# A nanobody interface on a DUF192 protein

The surface covered by this nanobody (VHH) is assembled from loops, short helical stretches and strands of the target, a DUF192 domain-containing protein from Alloalcanivorax marinus. All structures and binding effects described here are computed, and none has been measured.

Target sequence: MGDPQRPVRVEVASTPEQRARGLMERDRLAADAGMLFRFDPPAPAEQGFYMYRTRIPLDIAFLDADGRILDIQTMTPCDSRVAVLCRVYRPGQGYHQALEVNAGYFQRHGIRPGDRVHPARGDTCR

Starting nanobody: EVQLVESGGGLVQPGGSLRLSCAASGRTFSFNVMGWYRQAPGKGRELVAGIDVRDGGTGYADSVKGRFTISRDNAKNTLYLQMNSLRPEDTAVYYCAFLNVSPHIYSPNRLRYWGQGTLVTVSS

Predicted structure:
Amino acid sequence: MGDPQRPVRVEVASTPEQRARGLMERDRLAADAGMLFRFDPPAPAEQGFYMYRTRIPLDIAFLDADGRILDIQTMTPCDSRVAVLCRVYRPGQGYHQALEVNAGYFQRHGIRPGDRVHPARGDTCR
Amino acid sequence: EVQLVESGGGLVQPGGSLRLSCAASGRTFSFNVMGWYRQAPGKGRELVAGIDVRDGGTGYADSVKGRFTISRDNAKNTLYLQMNSLRPEDTAVYYCAFLNVSPHIYSPNRLRYWGQGTLVTVSS
Repeated sequence: MGDPQRPVRVEVASTPEQRARGLMERDRLAADAGMLFRFDPPAPAEQGFYMYRTRIPLDIAFLDADGRILDIQTMTPCDSRVAVLCRVYRPGQGYHQALEVNAGYFQRHGIRPGDRVHPARGDTCR
Repeated sequence: EVQLVESGGGLVQPGGSLRLSCAASGRTFSFNVMGWYRQAPGKGRELVAGIDVRDGGTGYADSVKGRFTISRDNAKNTLYLQMNSLRPEDTAVYYCAFLNVSPHIYSPNRLRYWGQGTLVTVSS
């Protein structure tokens, strides 16, 4: 196991509007906080994330239906005023969920692709 | 239903300028970005400039920054691309597009409308 279990308090983005907002325009995210994106139907491989109007750097873990990490990327804020000109971060395969946390979180805690993110209680993941 | 018609393409010498126009007609609908794409021979279609219709913010691909300017005339429903300091690598078919874009989620199957394109050739 590359990570001891650590709870992450998440906001859940399940609707198109919640996912479209994401963590935009926030100046900070608490060290153990994140956002869990849920896709139903699953996101196709070509679907990804912009950092448009996102003020803080983030890590993202792309997850399968069981919470297994498919890929981890570090995302930097995009300075474009037009979202489609921002870099798209995507894992190159389909996914069911994505977890955004502060940049460096996964590396600091030894979390790697193949590890699993489990729902704990309520809005907590580890 | 939206119809987009590009015009203003042609043959120009390196260092020259062209101004492309995109006239839009048809039903009003929700879109939040207007943009110019180009497709060079043997390459995929790439976005070169966009404008957010809500706040007027503009953005440019690195390959054209400082040389191209996107603008619009809402009264005439027309999008423009001023292309200066043209280079042979700018040779392409240029398409305007109207897009409905999520600000955080890229989805390739979001609603997009394209014109038929206008050819720009930059050659000495």

Numbering is sequential along each chain and follows no antibody scheme. Initially, the binder's CDR3 lies along target residues 46–50 and reaches Arg19, Ala20 and Glu100. Binder Val33, Leu47, Leu99 and Val101 cover a patch formed by target Val82, Val84 and Leu85, while Asp55 in CDR2 pairs with target Arg53. Each variant is made from, and compared with, the best design so far, called the current lead.

## CDR2 and the flanks of CDR3

The combination of T58I, L111R and R112K appears to improve predicted binding. Binder residue 58 only grazes target Arg81 and Val82, as either threonine or isoleucine, and residues 111 and 112 make no lasting contact before or after. The contacts do not explain the gain, but all three changes pass into the current lead.

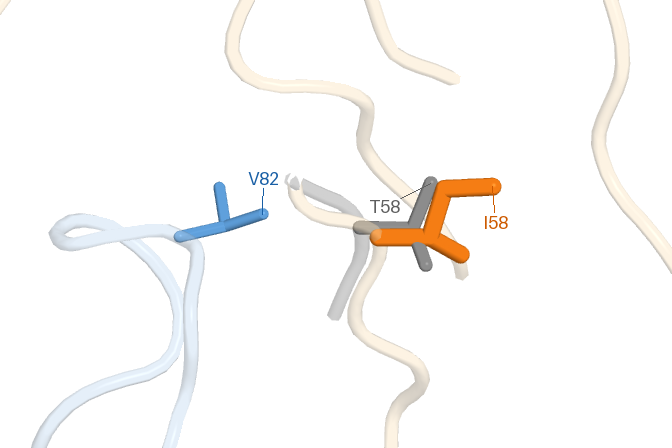
T58I near target Val82, with the old side chain in gray, the new one in orange and target residues in blue. The close-ups each come from a single predicted structure, whose polar contacts are dashed; a bond that most other predictions lack is treated as absent in the text.

The binder is next changed by D52L, D55G and S102G. What follows for predicted binding is severe impairment, and no reliable pose emerges. Binder Asp52 and Ser102 touch the target only lightly in the lead, whereas Asp55 forms the salt bridge to target Arg53. Losing that charge may contribute, as may the flexibility of two new glycines.

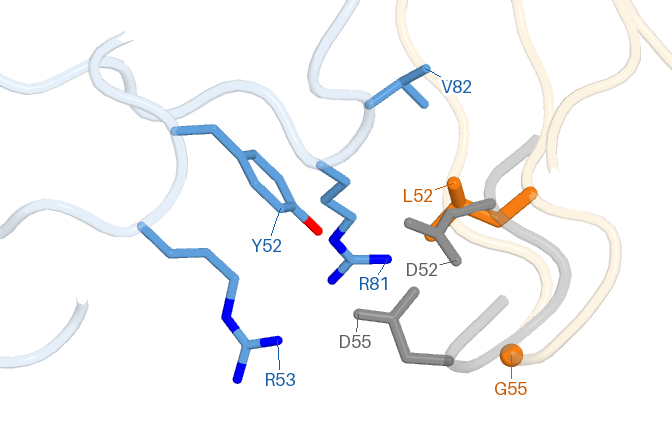
D52L and D55G with target Tyr52, Arg53, Arg81 and Val82.

## The middle of CDR3

The H104R form of the binder is predicted to grip the target more tightly. Histidine at this CDR3 position rests against target Ala20, Gly22, Phe37 and Phe49 and hydrogen-bonds to Glu100 and the Tyr50 backbone. Arginine keeps the bonds to Tyr50, lies against Ala20 and Met24, and forms a salt bridge with Glu100, while neighbouring binder Ile105 gains contact with target Phe39. The charge pairing is a likely source of the gain, and Arg104 joins the current lead.

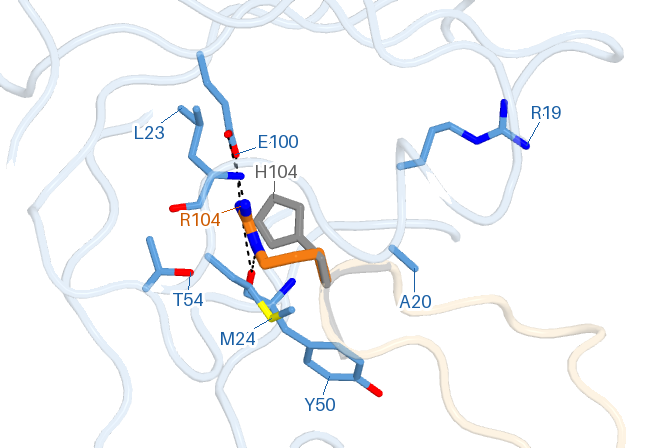
H104R among target Ala20, Met24, Tyr50 and Glu100.

R104L appears to impair predicted binding severely, leaving no dependable model of the complex. Leucine can offer neither a positive charge nor a side-chain hydrogen bond to target Glu100, which suggests that hydrophobic bulk is insufficient here.

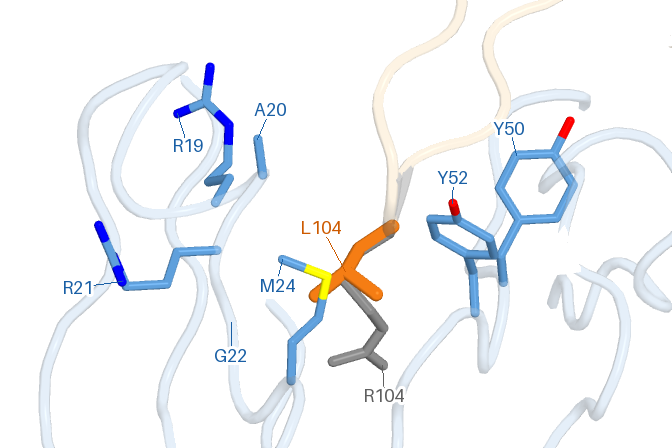
R104L with target Arg19, Ala20, Met24 and Tyr50.

## The edges of the interface and the CDR3 tip

Changing the binder by F29S, N100V and R110L enhances computed binding. Residue 29 in CDR1 and residue 100 in CDR3 have no persistent target contact in either form, and Leu110 gives up the arginine's faint contact with target Tyr50 and Val84. Elsewhere, binder Asp52 gains a hydrogen bond to target Tyr52 and binder Pro108 reaches target Pro44, while binder Leu99 leaves Val84. The benefit may therefore be indirect, through the way the loops sit. All three changes are carried forward.

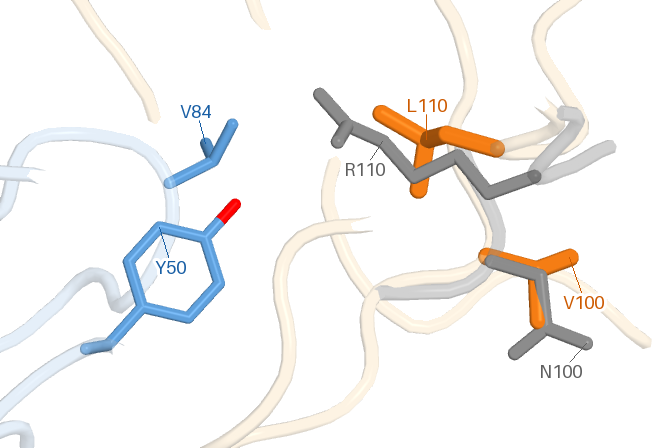
R110L and N100V near target Tyr50 and Val84.

The form carrying P103G, Y106R and P108F is expected to grip far less tightly, and it cannot be placed with confidence. In the lead, binder Pro103 fits against target Ala20, Met24 and Tyr52, and Pro108 against Pro44, Glu46 and Gln47. Binder Tyr106 contacts target Glu46, Tyr50 and Val88 and shares a backbone hydrogen bond with Gly48. Replacing both prolines and the aromatic ring plausibly costs rigidity as well as packing.

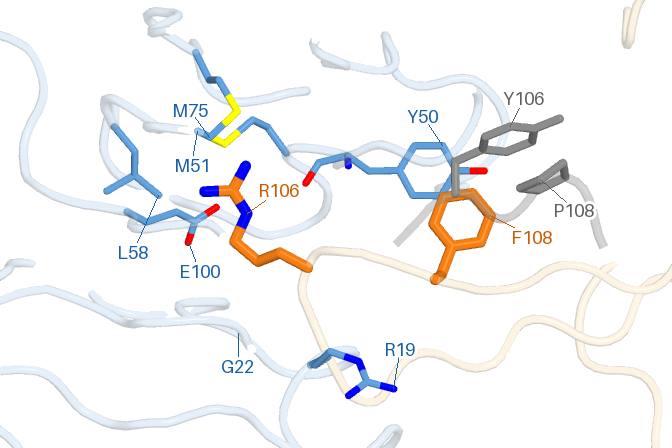
Y106R and P108F, laid onto the earlier design's pose, with target Arg19, Tyr50, Met51 and Glu100.

I105E appears to weaken modelled binding greatly. Binder Ile105 nestles against target Arg19, Phe39, Gln47 and Phe49. Glutamate forms a salt bridge with Arg19 and a hydrogen bond with Gln47, but loses both phenylalanines. The new polar bonds apparently cannot repay the lost hydrophobic packing and the cost of drawing a carboxylate out of water.

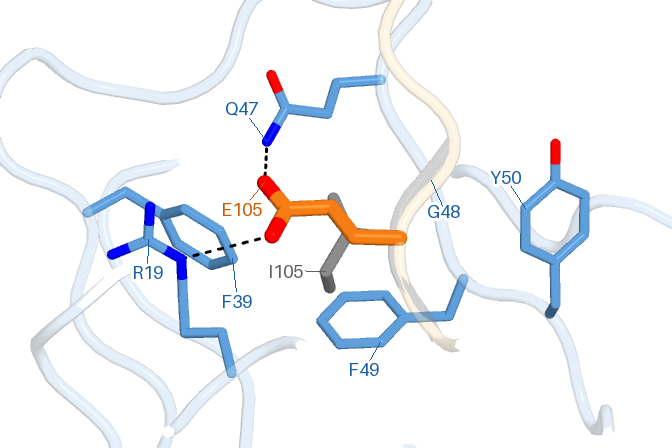
I105E with target Arg19, Phe39, Gln47 and Phe49.

When the binder is changed by V101D, the predicted result is impairment. Both side chains lie against target Val84, and the variant even adds a backbone hydrogen bond from binder Arg104 to target Ala20. The likely penalty comes from setting a charge against a nonpolar side chain.

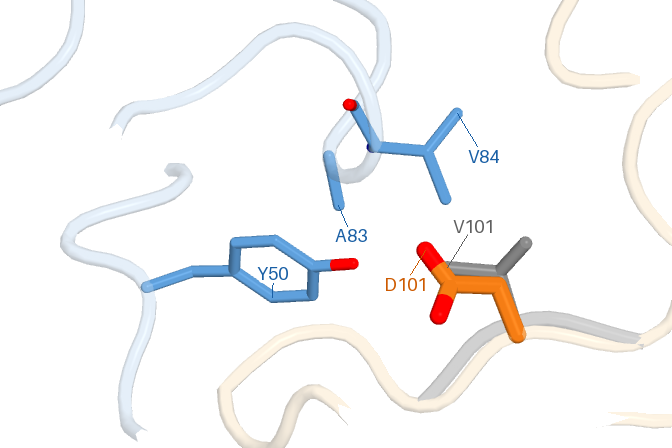
V101D beside target Tyr50, Ala83 and Val84.

## CDR2 and CDR3 together

With G50W, G56Y and Y106H, the binder is predicted to hold the target much more weakly and has no trustworthy pose. In the lead, binder Gly50 skirts target Val82 and Leu85, and Gly56 skirts Arg81. Large rings may crowd these places, and histidine may fill the Tyr106 site poorly, but the effects cannot be separated.

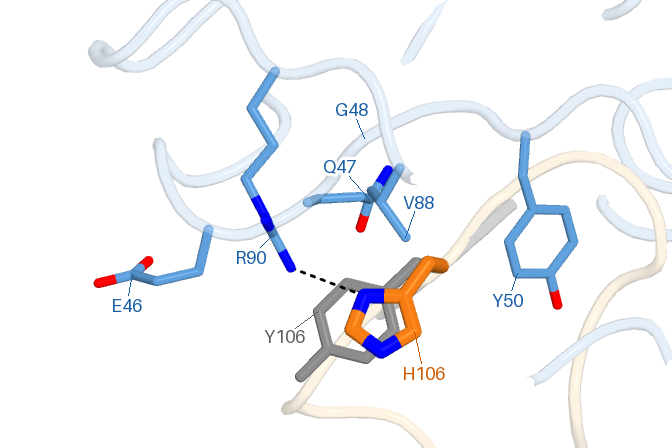
Y106H with target Glu46, Gly48, Tyr50 and Val88.

G56R, I58L and S102N together appear to have little effect on predicted binding. Binder Arg56 finds no stable partner, and Leu58 remains as peripheral as the isoleucine. Asn102 settles against target Ala20, which serine only brushes. Binder Leu99 regains target Val84 while Ile105 loses target Arg19, and the current lead is retained.

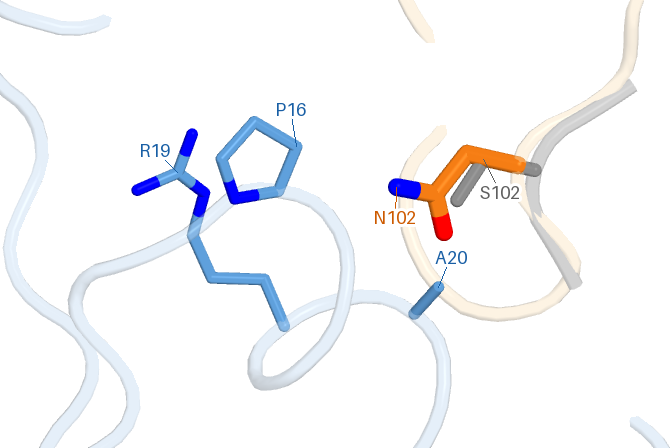
S102N near target Pro16, Arg19 and Ala20.

The binder is then changed by R104F, and computed binding falls steeply. The ring contacts target Ala20, Gly22, Phe37 and Phe49, much as histidine does, and the backbone-to-backbone bond with Tyr50 survives. However, it only rests against Glu100, without a salt bridge, and the further hydrogen bond to Tyr50 disappears. Contacts from binder Asp52, Pro103 and Tyr106 are also lost. Across histidine, arginine, leucine and phenylalanine, the ability to bond with Glu100 seems to matter more than shape.

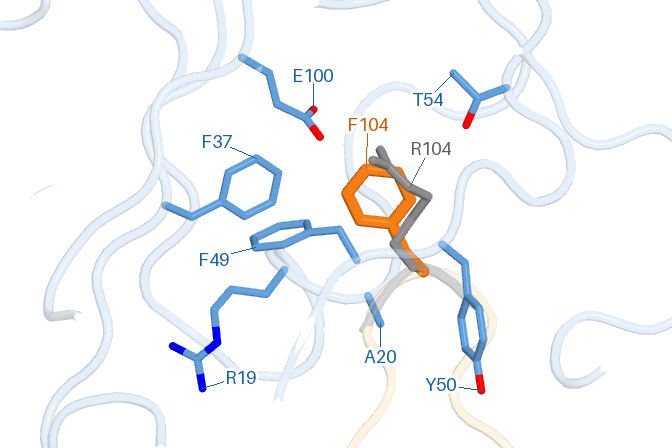
R104F among target Phe37, Phe49, Tyr50 and Glu100.

The variant with I51Y, D52R and S102Y is predicted to grip less tightly. Neither new tyrosine makes more than glancing contact. Binder Arg52 keeps the hydrogen bond to target Tyr52 and adds one to the Arg81 backbone. Yet binder Asp55 loses its salt bridge with target Arg53, and binder Arg54 comes close to that same positive charge, so repulsion may outweigh the added bond.

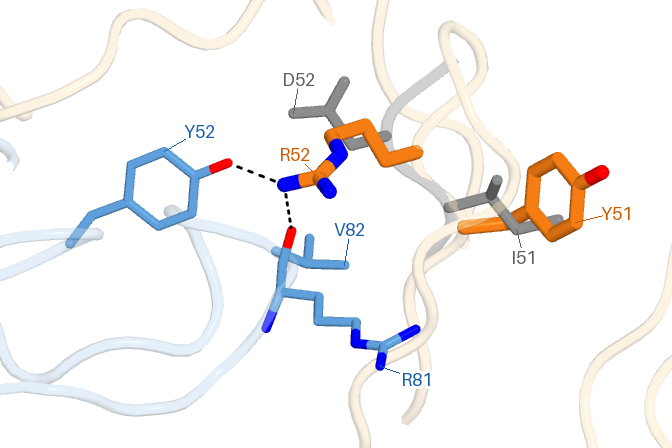
D52R and I51Y with target Tyr52, Arg81 and Val82.

Combining G57N, I58T and P108V appears to reduce predicted binding sharply. Binder Asn57 makes firmer contact with target Arg81 than glycine does, and residue 58 stays marginal. Binder Val108 keeps only target Glu46 among the proline's partners, and the bond from binder Asp52 to target Tyr52 is lost. Either loop could be responsible.

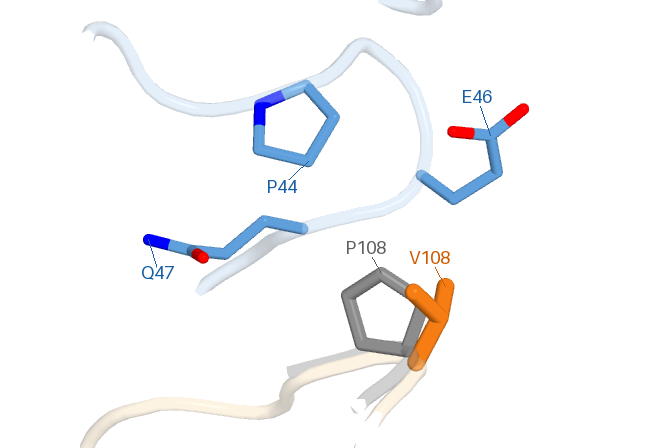
P108V with target Pro44, Glu46 and Gln47.

Changing the binder by I58A, S102I and P103L impairs modelled binding. Binder Ala58 remains peripheral, Ile102 meets target Ala20, and Leu103 keeps the proline's partners. Binder Leu99 and Arg104 gain contacts, but Asp52 loses target Tyr52 and Ile105 loses target Phe39. These exchanges offer no clear explanation, although the constraint that proline places on the backbone may be missed.

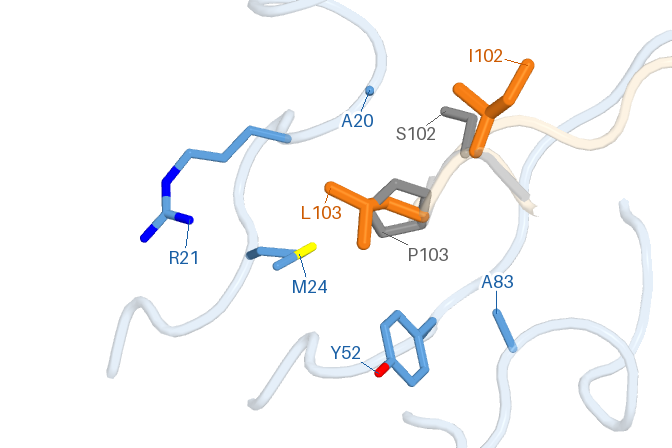
P103L and S102I with target Ala20, Met24 and Tyr52.

The form bearing P103N, R104I and Y106M is expected to grip far less tightly, with no credible pose. It removes the binder's proline against target Met24, its charged partner for Glu100 and its ring against Tyr50 and Val88. The result agrees with the other nonpolar replacements at 104, without isolating any one cause.

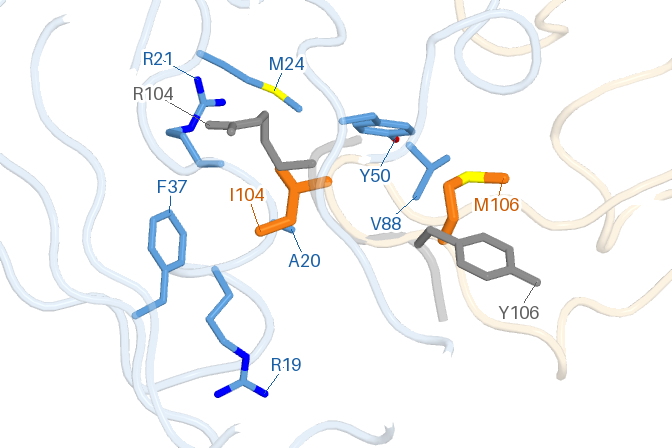
R104I and Y106M with target Ala20, Met24, Tyr50 and Val88.

S102N alone appears to leave predicted binding essentially unchanged, and is not adopted. As in the earlier combination, the asparagine contacts target Ala20, binder Leu99 regains Val84, and binder Ile105 loses Arg19. These small shifts seem to cancel.

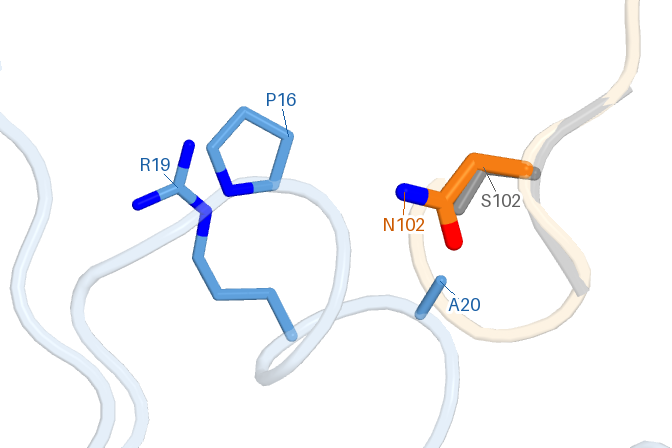
S102N with target Pro16, Arg19 and Ala20.

## What the target favors

The best design carries F29S, T58I, N100V, H104R, R110L, L111R and R112K. Its interface is modelled with confidence, and its predicted binding is far better than that of the starting nanobody.

Final sequence: EVQLVESGGGLVQPGGSLRLSCAASGRTSSFNVMGWYRQAPGKGRELVAGIDVRDGGIGYADSVKGRFTISRDNAKNTLYLQMNSLRPEDTAVYYCAFLVVSPRIYSPNLRKYWGQGTLVTVSS

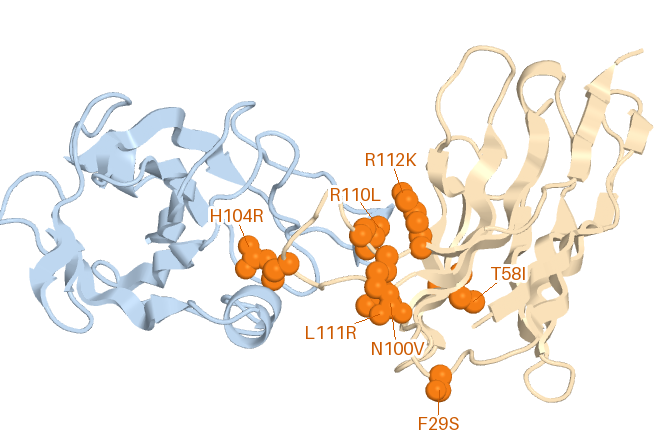
The whole final complex, with the target in pale blue, the binder in pale orange and side chains that differ from the start as orange spheres.

The predictions favor a CDR3 that forms backbone hydrogen bonds with target Gly48 and Tyr50 and presents a partner for Glu100 at binder position 104, where arginine is the best residue tried. They also favor nonpolar side chains at binder 105, against target Phe39 and Phe49, and at 101, against Val84. Binder Pro103, Tyr106 and Pro108 seem worth keeping, although each is replaced only alongside other changes. The same caution applies to binder Asp52 and Asp55, which engage target Tyr52 and Arg53. Binder Val33 and Leu47 complete the cover of the hydrophobic patch but are never varied, while position 102 accepts serine or asparagine.

The predictions argue against nonpolar residues at binder 104, acidic residues at 101 or 105 and, more tentatively, added positive charge near target Arg53. An extra polar bond appears to be a poor trade when it displaces hydrophobic packing or an existing charge pair.